# Substitutions in a minibinder against a Bradyrhizobium cupredoxin-like protein

An arginine on a strand of the target lay at the heart of the site, offering a backbone for strand pairing, a long side chain for packing and a positive charge at its tip. The target was a cupredoxin-like domain-containing protein from Bradyrhizobium, possibly a single domain of it.

Target sequence: MKPVISSIEIENRVIVAKYQRLMVGAKVVLVEKASDRQLPETATRVASRVPVGALRIRLPDAIKPGTYFLKAFDGHGEQAAQSVDFEIG

Starting minibinder, 68 residues: SRPFIRLSIYDRNGNVHTFLVPAINLSKRQFKRLFRRFLQENGIELSEEEFQILADEFFKDFQEELAQ

The binder's first strand paired with target Arg45 and Ala47, while its second helix lay against target Val24, Arg45 and Ala47. All structures and changes in binding were computed, and none was checked by experiment. Each variant was compared with the baseline, the best design up to that point.

## 1. L54E

Binder Leu54, in the second helix, rested against target Arg45 and Ala47. With glutamate there, predicted affinity was far lower. The binder could not be placed reliably, perhaps because a partly buried charge cost more than the nearby arginine could repay.

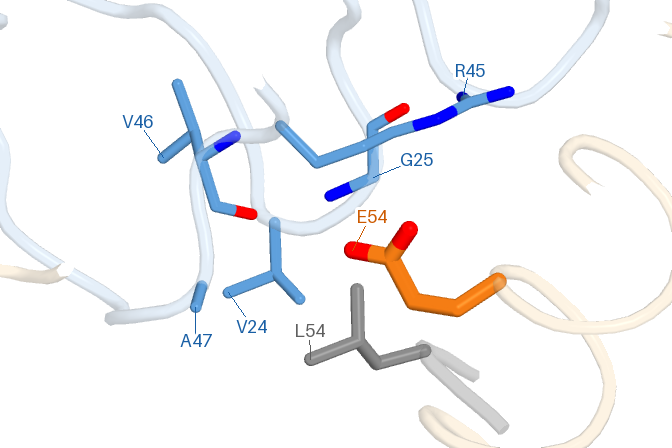
L54E beside target Val24, Arg45 and Ala47, with the old side chain gray, the new one orange and target residues blue. Only one of the repeated predictions is pictured each time, with dashes for its possible hydrogen bonds; the discussion ignores those that don't recur across predictions.

## 2. N15S and L54P

Binder Asn15, in the second strand, hydrogen-bonded to target Arg56, and Leu54 touched target Arg45 and Ala47. The pair came out far behind in the prediction, with no dependable bound structure. Proline probably disrupted the helix, although neither substitution was tested alone.

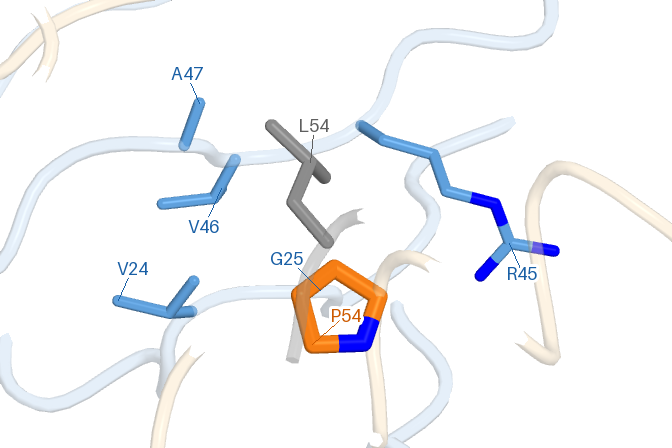
L54P near target Val24, Arg45 and Ala47.

## 3. L54Y

Tyrosine replaced binder Leu54 at its contact with target Arg45 and Ala47. This variant was far inferior by the score, and its placement was uncertain. The ring may have been too bulky for a space that suited leucine.

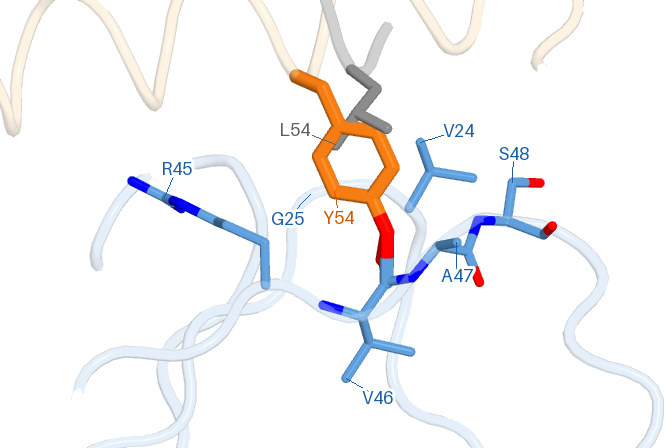
L54Y with target Val24, Arg45, Ala47 and Ser48.

## 4. N13Q

Binder Asn13, in a loop, hydrogen-bonded through its backbone to target Arg56. Glutamine left predicted affinity about the same and was not kept. The bond persisted, as expected for a main-chain contact, and binder Arg12 newly touched target Ser48.

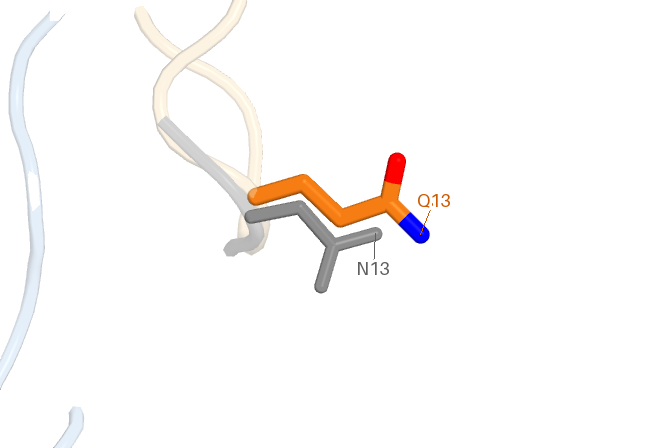
N13Q, with no target residue near enough to draw.

## 5. G14Y and E57W

Binder Gly14, in the second strand, shared a backbone hydrogen bond with target Arg56, while helical Glu57 lay against target Arg45 in a salt bridge. The variant came out behind in the prediction.

Tyr14 met target Gly53, and Trp57 covered target Gly25, Arg45, Gly75 and His76. Binder Tyr10 traded target Thr44 and Ile57 for Ala54. The salt bridge disappeared, as did the backbone bonds from binder positions 13 and 14 to Arg56, so either substitution could have been responsible.

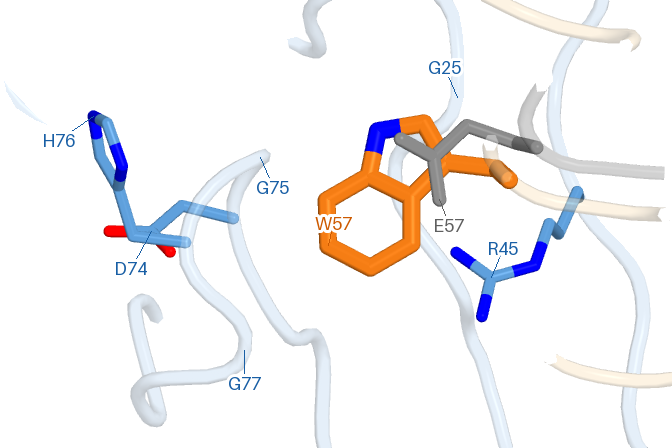
E57W among target Gly25, Arg45, Gly75 and His76.

## 6. L54G and D61N

Binder Leu54 contacted target Arg45 and Ala47, and Asp61, further along the helix, formed a salt bridge with that arginine. Predicted affinity was far lower, and no trustworthy complex emerged. Lost packing, a more flexible helix and the missing charge could each have contributed.

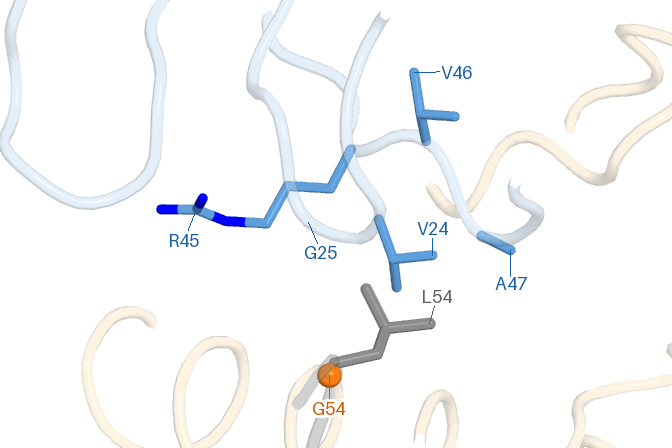
L54G laid onto the earlier design's pose, near target Val24, Arg45 and Ala47.

## 7. S8N

In the first strand, binder Ser8 touched target Thr44 and paired with the backbone of Arg45. Asparagine was superior by the score and entered the baseline. It preserved those contacts and added a hydrogen bond to the backbone of target Ala43, probably because its amide reached further than serine's hydroxyl.

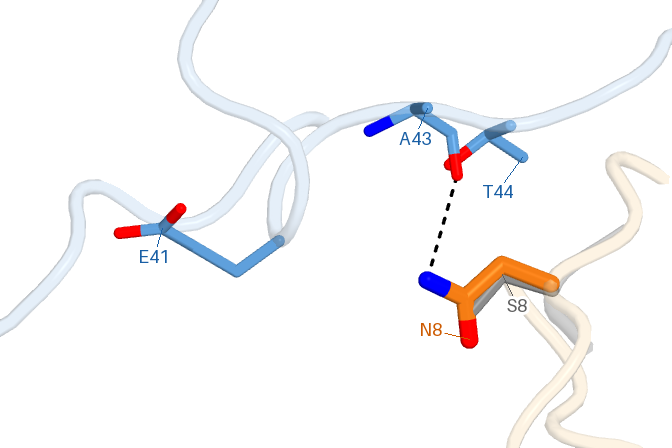
S8N beside target Glu41, Ala43 and Thr44.

## 8. G14L

Leucine replaced binder Gly14, the backbone partner of target Arg56. Predicted affinity was lower. Leu14 only grazed target Val50, Gly53 and Ala54, and binder positions 13 and 14 lost their bonds to Arg56. Binder Tyr10 shifted from target Thr44 toward Tyr19 and Ala54. The resemblance to variant 5 suggested that a large side chain here displaced the turn between the strands.

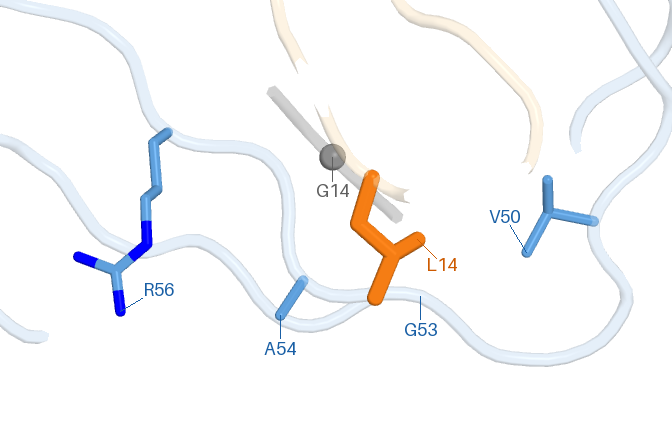
G14L with target Val50, Gly53, Ala54 and Arg56.

## 9. R12W

Binder Arg12, in the loop, made only glancing contact with target Ser48 and Val50. Tryptophan came out far behind in the prediction and yielded no reliable complex. The arginine's slight contacts did not explain so large a loss.

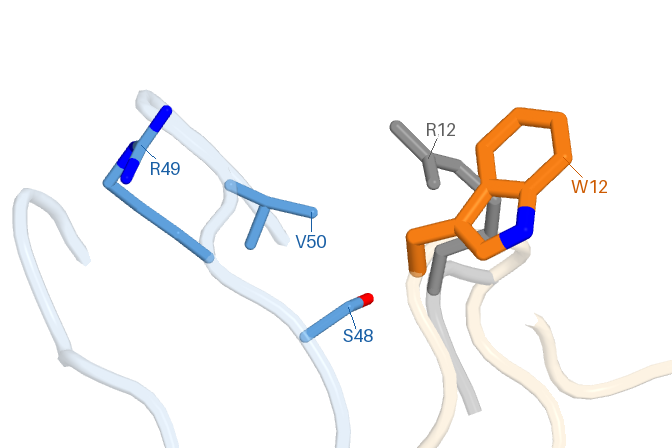
R12W near target Ser48, Arg49 and Val50.

## 10. N8D

Binder Asn8 hydrogen-bonded to the backbones of target Ala43 and Arg45 and touched Thr44. By the score, aspartate was far inferior, and its binding geometry was unresolved. Although similar in shape to asparagine, its charged side chain could not donate a hydrogen bond and may have been repelled by target Glu41.

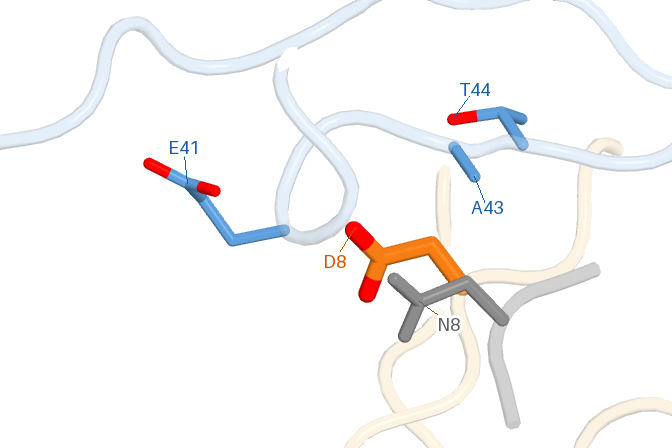
N8D beside target Glu41, Ala43 and Thr44.

## 11. E57L

Binder Glu57 lay against target Arg45 and Gly75, pairing its charge with the arginine. Predicted affinity was higher with leucine, which joined Asn8 in the baseline. Leu57 contacted target Gly25, Arg45 and Gly75, while binder Leu54 exchanged target Arg45 for Val24. Nonpolar packing over the glycines and the arginine's stem apparently outweighed the lost salt bridge.

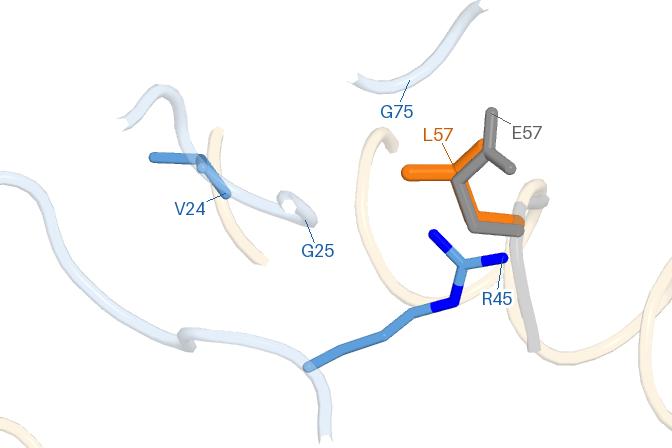
E57L among target Val24, Gly25, Arg45 and Gly75.

## 12. I53E and L57A

On the second helix, binder Ile53 touched target Val24, and Leu57 covered target Gly25, Arg45 and Gly75. The prediction put this variant far behind. Glu53 formed a salt bridge with target Arg49, but Ala57 reached only Arg45. Binder positions 53 and 54 lost Val24, and Glu50 lost target Ser48. Thinner nonpolar packing was a plausible cause, though the share of each substitution was unknown.

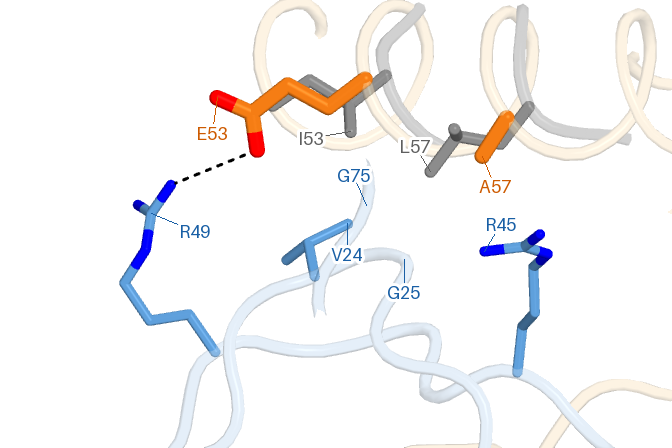
L57A and I53E with target Val24, Gly25, Arg45, Arg49 and Gly75.

## 13. Y10T and E50D

Binder Tyr10 paired with the backbones of target Arg45 and Ala47 and lay across Thr44, Val46, Leu55 and Ile57. Binder Glu50, in the second helix, touched target Val24 and Ser48. Predicted affinity was far higher, and both substitutions entered the baseline.

Thr10 kept the strand pairing and hydrogen-bonded to target Thr44, as did the backbone of binder Asn8. Asp50 touched Val24 and, along with binder Glu49, formed salt bridges to target Arg49. Binder Gly14 lost its bond to target Arg56, and binder Ile53 left Val24. Threonine's preference for strands and the new charge pairing may both have helped, but their effects were not separated.

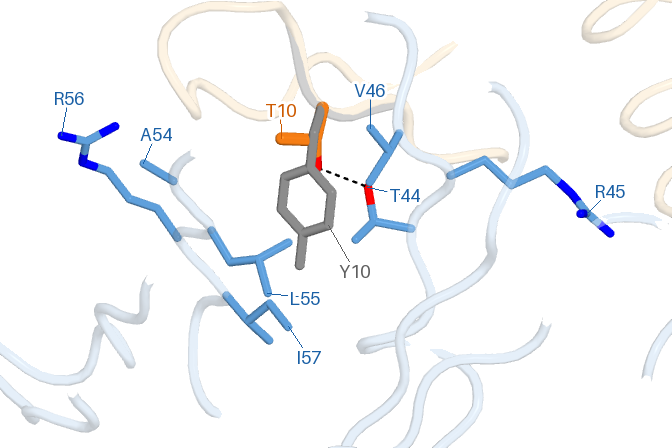
Y10T with target Thr44, Arg45, Val46, Leu55 and Ile57.

## 14. L46M and D50E

Binder Leu46, in a loop, rested on target Ala47, and Asp50 engaged target Val24 and Arg49. The variant was about level by the score, so the baseline stood. Met46 only brushed Ala47, Glu50 kept Val24 without the salt bridge, and binder Ile53 regained Val24. This hinted that Thr10 mattered more in the preceding gain, although L46M complicated the comparison.

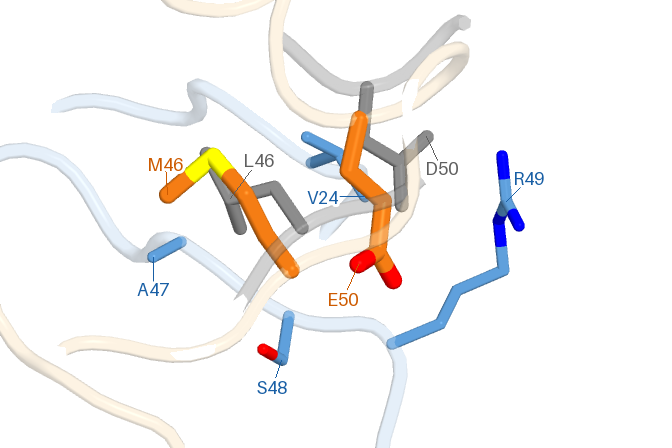
D50E and L46M near target Val24, Ala47 and Arg49.

## 15. L57A and F58S

Binder Leu57 spanned target Gly25, Arg45 and Gly75, and its neighbor Phe58 leaned on Arg45. Predicted affinity hardly changed, and the pair was not adopted. Ala57 retained only Arg45, which Ser58 scarcely reached. Binder Ile9 and Leu46 lost target Ala47, and binder Glu49 lost its salt bridge. New contacts from binder Ile53 to target Val24 and binder Leu54 to Arg45 may have compensated. Ala57 was therefore tolerated in this setting, despite the result of variant 12.

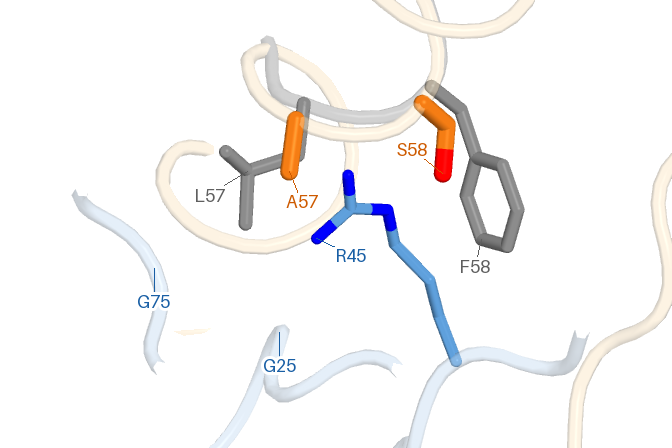
L57A and F58S with target Gly25, Arg45 and Gly75.

## 16. E49R

Binder Glu49, in the second helix, formed a salt bridge with target Arg49. The charge reversal came out about even in the prediction, leaving the baseline unchanged. The new arginine sat near the target's like charge, suggesting that this pairing contributed little, perhaps because water screened it.

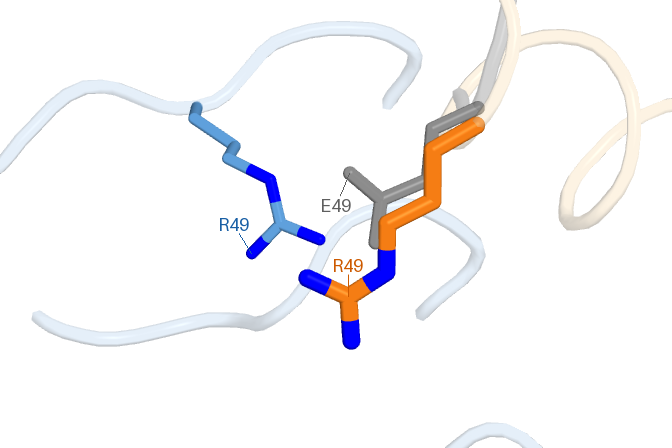
Binder E49R beside target Arg49.

## 17. N15Y

In this baseline, binder Asn15 made only marginal contact with target Arg56. Tyrosine was roughly equivalent by the score and was not retained. It settled against Arg56, and binder Gly14 recovered its backbone bond there, but these additions apparently brought little net benefit.

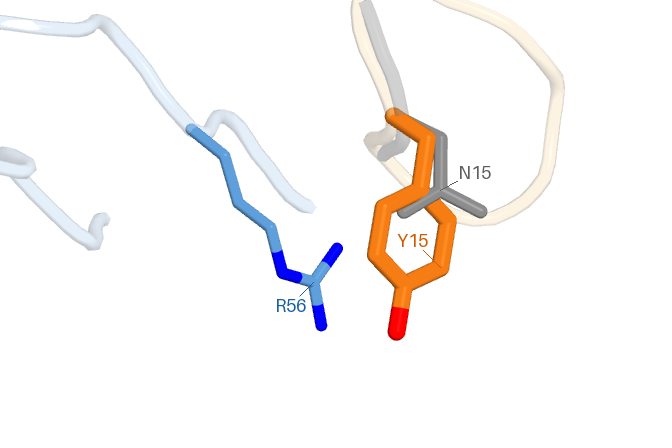
N15Y beside target Arg56.

## 18. N13M

Methionine replaced binder Asn13, whose backbone bonded to target Arg56. Predicted affinity stayed about the same, and the baseline was kept. As with glutamine, the bond survived, probably because it did not depend on the side chain.

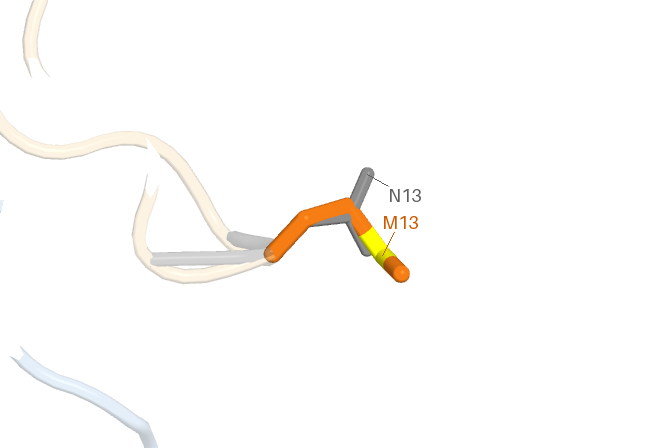
N13M, with no target residue within drawing distance.

## The final design and what the predictions favored

Variant 13 was the best overall. It carried S8N, Y10T, E50D and E57L, with a confidently modelled interface and far higher predicted affinity than the start.

Final sequence: SRPFIRLNITDRNGNVHTFLVPAINLSKRQFKRLFRRFLQENGIELSEEDFQILADLFFKDFQEELAQ

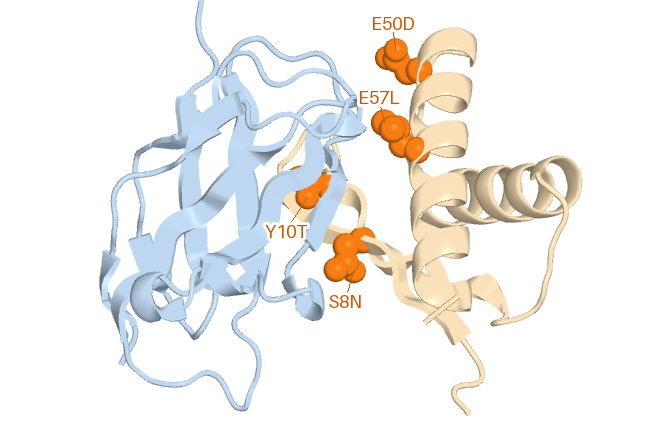
The final complex, with the target pale blue, the binder pale orange and side chains that differ from the start as orange spheres.

The predictions favored a binder strand paired with target Arg45 and Ala47 and carrying compact, neutral hydrogen-bonding side chains. Binder Asn8 reached the backbones of target Glu41 and Ala43, while Thr10, introduced together with Asp50, bonded to target Thr44.

On the helix, they favored leucine at binder position 54, against target Val24 and Ala47. Leucine was also preferred to glutamate at 57, over target Gly25, Arg45 and Gly75, although alanine was tolerated in one combination. Binder Asp61 paired with Arg45 but was never changed alone, and the salt bridges to target Arg49 appeared individually dispensable. Binder positions 13 and 15 accepted the single substitutions tried.

The predictions disfavored glutamate or tyrosine at binder position 54, aspartate at 8, tryptophan at 12 and bulk in place of Gly14. They also went against combinations that put proline or glycine at 54, or that removed the large nonpolar side chains at 53 and 57 together.